# Designing a minibinder against PilZ

The site on PilZ, a pilus assembly protein from Burkholderiales, poses a mixed chemical problem. A strand edge offers backbone groups that need hydrogen-bond partners, while aromatic and aliphatic side chains lie beside it. A binder has to cover the nonpolar surface without stranding polar groups away from water.

Target sequence: MSGPSSTSTSAGPRPSVIQLVFRERGALYAAYIPAFTDGGLFVPTTRDYKLGDDIYLLLSLPDDIQRYPVAGKIAWITPPNASGGRTQGVGVKFPNDDKTRLLRVKIEEILGTAVSSAKPTQTL

The starting minibinder, 90 residues long: NPTRKVLEKYLATTKDFNIRLEFILYTSDKEGRYTYWSLTIFDKKGKEVYYGLLDLKDPTVKSLINLADFALRQIGVFGAEITIRKVKVN

The structures and binding effects here are predictions, as none of these binders has been made or assayed. Each step makes one change to the binder and is compared with the reference, the best design up to that point.

## 1. Aspartate in place of Tyr50

With aspartate in place of Tyr50, predicted affinity falls. The tyrosine, on the binder's fourth strand, hydrogen-bonds to target Trp76 and Thr78 and lies against both, as well as Arg86. The variant cannot be placed reliably on the target. A short carboxylate probably cannot replace the ring's broad surface, and tyrosine stays.

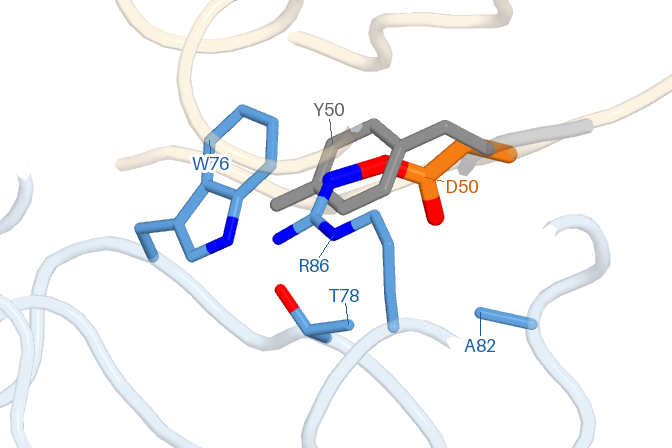
Aspartate (orange) in place of Tyr50 (gray), with target Trp76, Thr78 and Arg86 in blue. In every panel, a dashed line is a polar contact in that particular model; the discussion ignores those that don't recur across predictions.

## 2. Phenylalanine in place of Ser63

The design with phenylalanine in place of Ser63 is predicted to bind worse. This helix serine only grazes target Ala35, and the variant has no dependable binding geometry. The ring may be too large for the space, so the reference is unchanged.

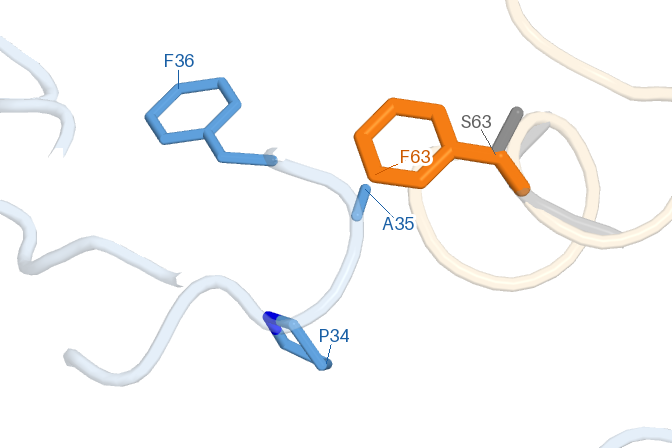
Phenylalanine in place of Ser63, overlaid on the earlier design's pose, near target Pro34, Ala35 and Phe36.

## 3. Leucine in place of Ala80

Leucine in place of Ala80 leaves predicted affinity about level. The loop alanine brushes target Ser117, whereas leucine finds no lasting partner. The binder shifts, and its Ile65 and Thr83 lose contact with target Pro120 and Thr121, respectively, at no evident net cost. Alanine is retained.

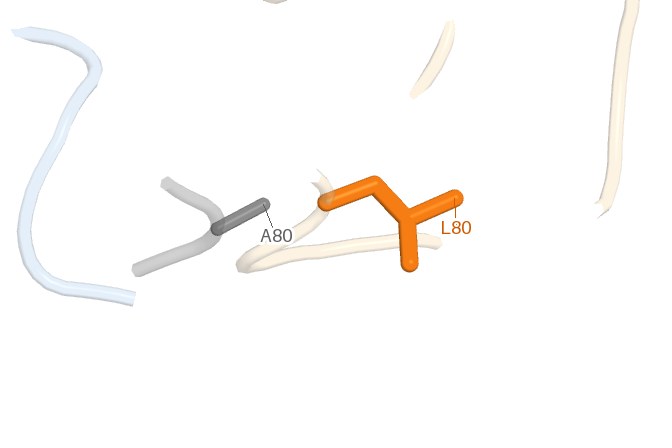
Leucine in place of Ala80, with no target residue near enough to draw.

## 4. Lysine in place of Leu53

Predicted affinity rises sharply with lysine in place of Leu53. Both residues pair the fourth strand's backbone with that of target Ile77, but lysine also lies against target Leu51. Its long hydrocarbon stem plausibly reaches that leucine while leaving the charged tip in water. Binder Tyr50 loses its hydrogen bond to target Trp76, yet this variant becomes the reference.

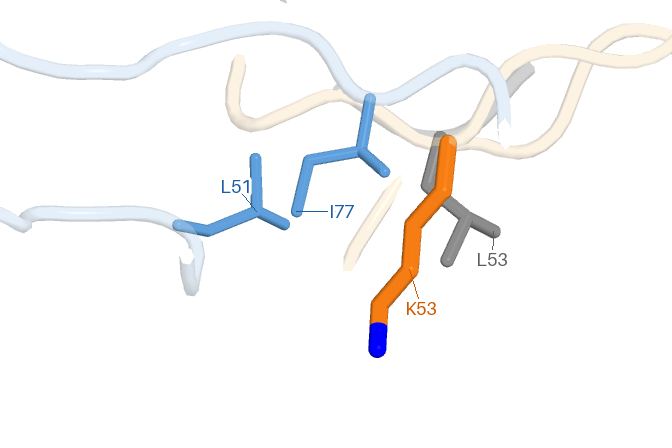
Lysine in place of Leu53, beside target Leu51 and Ile77.

## 5. Asparagine in place of Ala80

The predicted effect of asparagine in place of Ala80 is negative. Neither residue holds a steady contact with the target, so direct interactions do not explain it. Elsewhere, target Trp76 loses contact with binder Leu39 and regains its hydrogen bond with binder Tyr50, suggesting an indirect effect. The change is dropped.

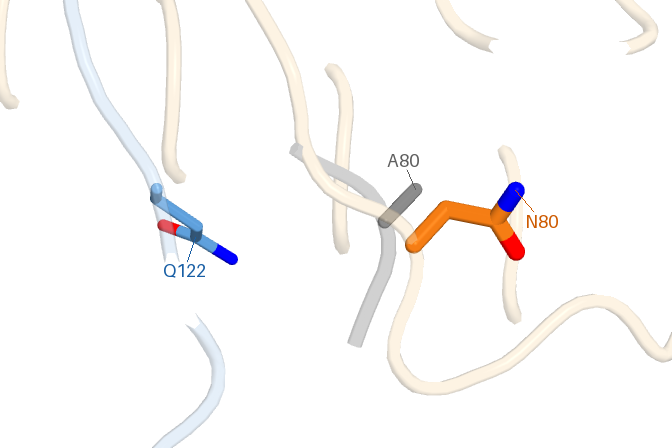
Asparagine in place of Ala80, with target Gln122.

## 6. Methionine in place of Phe70

With methionine in place of Phe70, the design is predicted to bind far worse. The phenyl ring projects from the binder's helix onto target Ile33, Phe42 and Trp76. Methionine keeps these neighbours and adds Ala31 and Tyr32, but a flexible chain probably fits the aromatic patch less well than a flat ring. Although some contacts form elsewhere, binder Leu39 leaves target Trp76, and binder Arg73 loses its bond to the target's Tyr32 backbone. Phenylalanine stays.

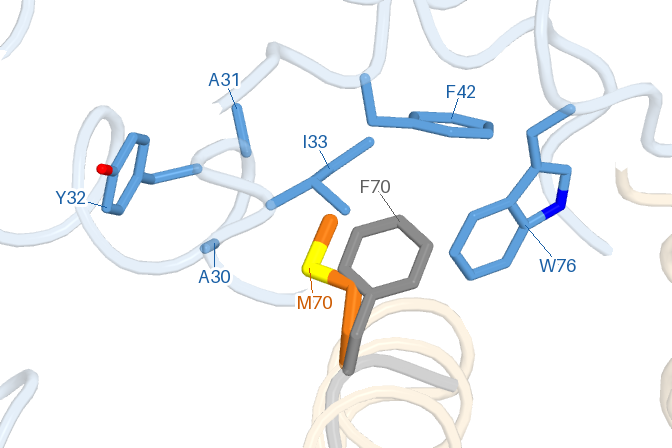
Methionine in place of Phe70, among target Ala31, Tyr32, Ile33, Phe42 and Trp76.

## 7. Tyrosine in place of Phe70

Tyrosine in place of Phe70 makes predicted affinity fall steeply. The ring still meets target Ile33 and Trp76 but no longer Phe42. Among other rearrangements, binder Arg73 loses its hydrogen bonds to the backbone of target Tyr29 and Tyr32. The added hydroxyl seems hard to accommodate in this nonpolar patch, and the reference stands.

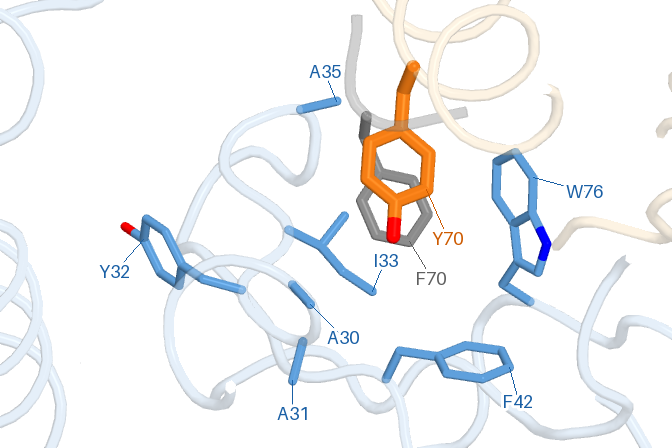
Tyrosine in place of Phe70, with target Ile33, Phe42 and Trp76.

## 8. Glutamate in place of Gly79

The predicted effect of glutamate in place of Gly79 is roughly neutral. The loop glycine has no persistent target contact, and glutamate only skims target Tyr29. Its carboxylate probably remains in water, contributing little. Glycine is kept.

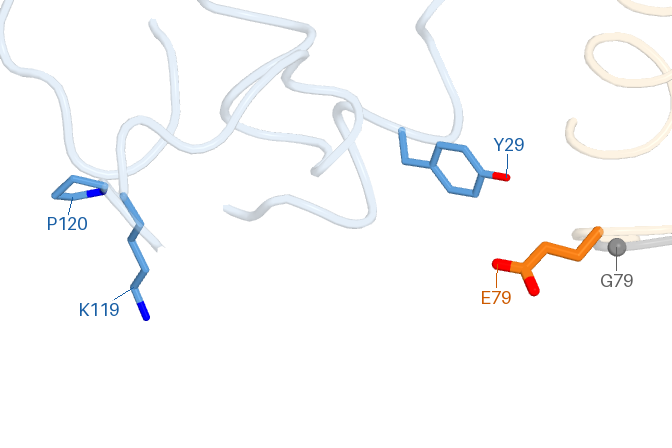
Glutamate in place of Gly79, near target Tyr29, Lys119 and Pro120.

## 9. Glutamate in place of Lys53

Glutamate in place of Lys53 has a strongly negative predicted effect. Backbone pairing with target Ile77 survives, but the contact with target Leu51 disappears and the binder shifts. Of the three residues seen here, only lysine makes that contact, which suggests that reach matters, although positive charge may also contribute. Lysine remains.

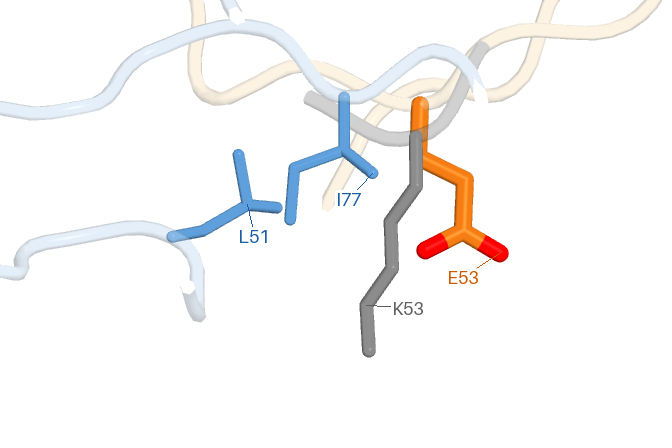
Glutamate in place of Lys53, beside target Leu51 and Ile77.

## 10. Glycine in place of Val49

Predicted affinity falls a long way with glycine in place of Val49. Valine makes only glancing contact with target Arg86, too little to explain the loss, and no reliable complex emerges for the variant. Branched valine favors strands while glycine is very flexible, so the change may loosen the fourth strand. It is discarded.

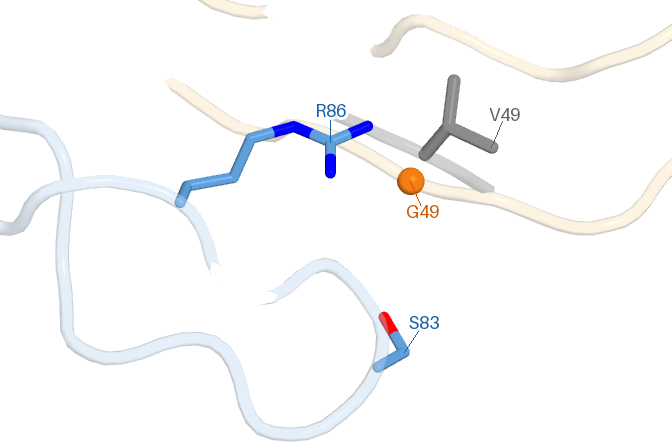
Glycine in place of Val49, with target Ser83 and Arg86.

## 11. Proline in place of Ala80

The design with proline in place of Ala80 is predicted to bind about as well as the reference. Alanine has no stable target contact, and proline just reaches target Lys119. The loop apparently tolerates the stiffer residue without profiting from it, so alanine stays.

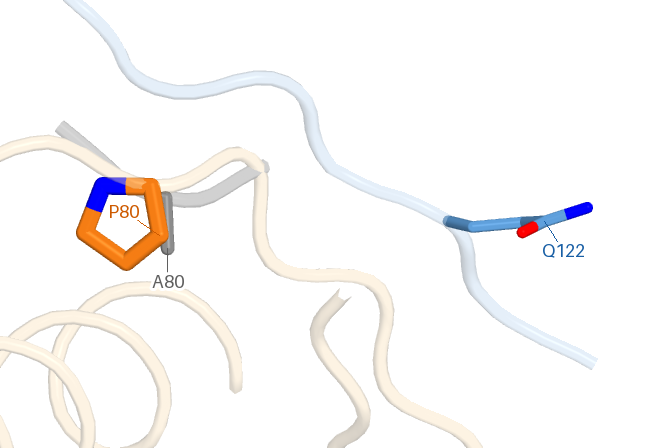
Proline in place of Ala80, with target Gln122.

## 12. Leucine in place of Phe78

With leucine in place of Phe78, predicted affinity falls sharply. The loop phenylalanine rests against target Tyr29, which leucine scarcely reaches. Binder Tyr50 regains its hydrogen bond to target Trp76, but this apparently cannot make up for losing the contact between two rings. Phenylalanine is retained.

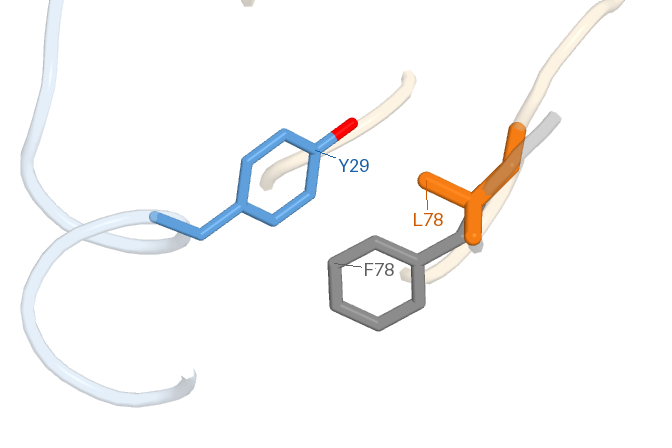
Leucine in place of Phe78, next to target Tyr29.

## 13. Leucine in place of Asn66

Leucine in place of Asn66 has a strongly positive predicted effect. The helix asparagine sits against target Ala35, while leucine covers both Pro34 and Ala35. These nonpolar side chains offer an amide no hydrogen bonds, so a hydrocarbon probably suits them better. Binder Arg73 also gains a bond to the backbone of target Ala30. This design, still carrying Lys53, becomes the reference.

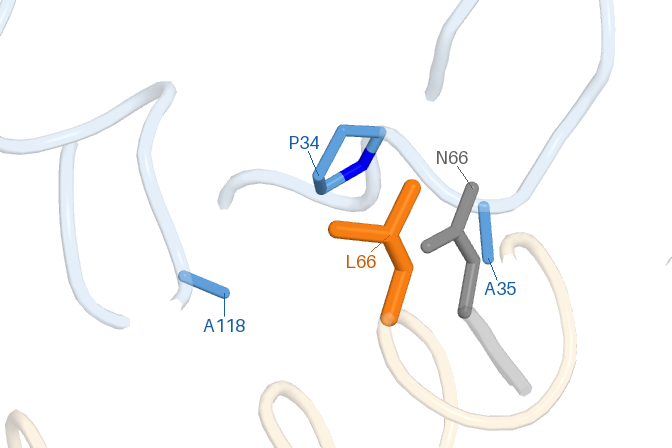
Leucine in place of Asn66, with target Pro34, Ala35 and Ala118.

## 14. Arginine in place of Gln74

Predicted affinity hardly moves with arginine in place of Gln74. From the helix, either residue hydrogen-bonds to the backbone of target Ala30, and arginine also contacts target Phe42. Binder Tyr51 gains a backbone hydrogen bond to target Thr78, while binder Arg73 loses its bond to Ala30. The gains and loss may cancel, and glutamine stays.

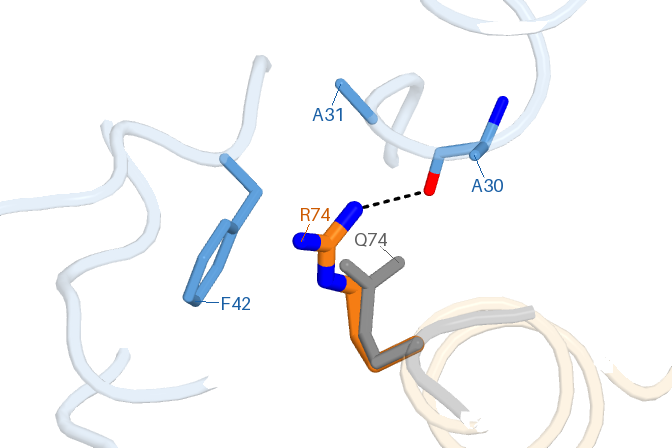
Arginine in place of Gln74, near target Ala30, Ala31 and Phe42.

## 15. Alanine in place of Leu54

The variant with alanine in place of Leu54 is predicted to bind better. This fourth-strand position touches target Trp76 with either side chain. New contacts join binder Lys53 to target Ile77 and binder Leu56 to target Phe36, suggesting that the smaller residue lets its neighbours settle closer. The change joins Lys53 and Leu66 in the reference.

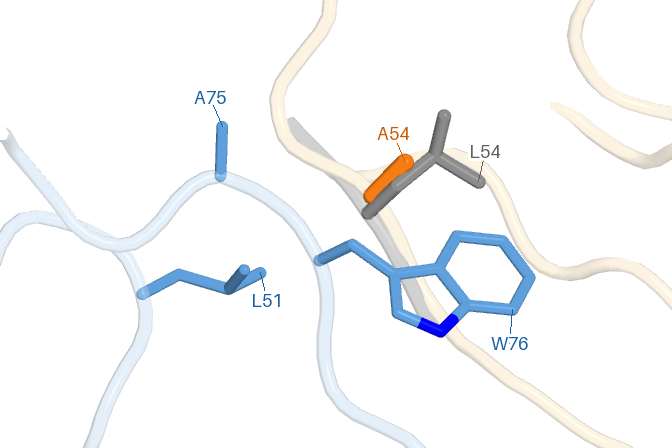
Alanine in place of Leu54, with target Leu51, Ala75 and Trp76.

## 16. Isoleucine in place of Arg73

Isoleucine in place of Arg73 leaves predicted affinity essentially unchanged. The helix arginine hydrogen-bonds to the backbone of target Tyr29, Ala30 and Tyr32 and leans on the first two. Isoleucine keeps only the packing, and binder Phe78 loses contact with target Ala30. The hydrogen bonds may barely repay the cost of taking arginine out of water. The reference keeps arginine.

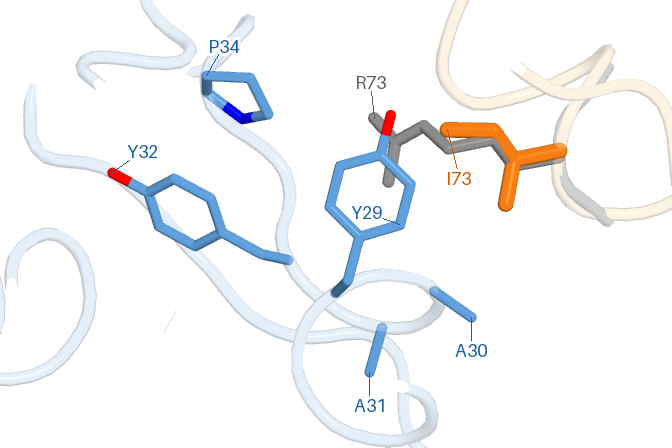
Isoleucine in place of Arg73, beside target Tyr29, Ala30 and Tyr32.

## The resulting design

The best design comes from step 15 and is predicted to bind far better than the start. It has lysine in place of Leu53, alanine in place of Leu54 and leucine in place of Asn66.

Its sequence: NPTRKVLEKYLATTKDFNIRLEFILYTSDKEGRYTYWSLTIFDKKGKEVYYGKADLKDPTVKSLILLADFALRQIGVFGAEITIRKVKVN

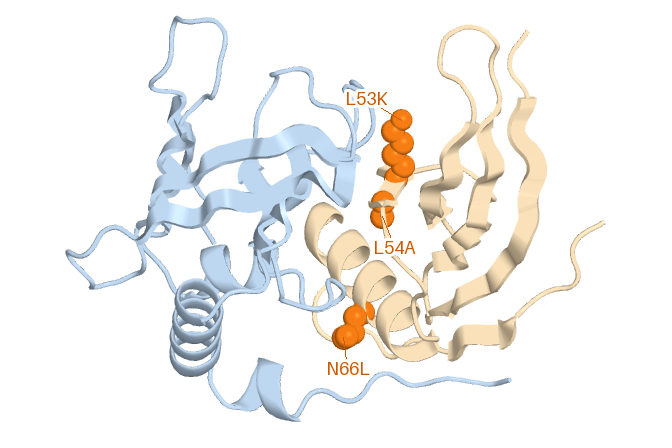
The whole final complex, with the target pale blue, the binder pale orange and side chains that differ from the start as orange spheres.

## What this target wants

The predictions favor a binder that combines backbone pairing with nonpolar packing. Binder Lys53 and Asp55 pair with target Ile77 and Ala75, and binder residues 82 to 85 run along target residues 121 to 123. Binder Leu39, Tyr50, Ala54, Leu67 and Phe70 surround target Trp76.

On the binder's fourth strand, the favored side chains are a strand-forming valine at 49, tyrosine at 50, a long lysine at 53 and a small alanine at 54. The helix does best with nonpolar leucine at 66 and an unsubstituted phenyl ring at 70, and the following loop with phenylalanine at 78. Positions 73, 74 and 79 tolerate the replacements tried, and 80 accepts leucine or proline.

The predictions argue against acidic residues at 50 or 53, glycine at 49, a bulky ring at 63 and asparagine at 80. They also disfavor seemingly conservative replacements for Phe70 and Phe78, even one that touches more of the target.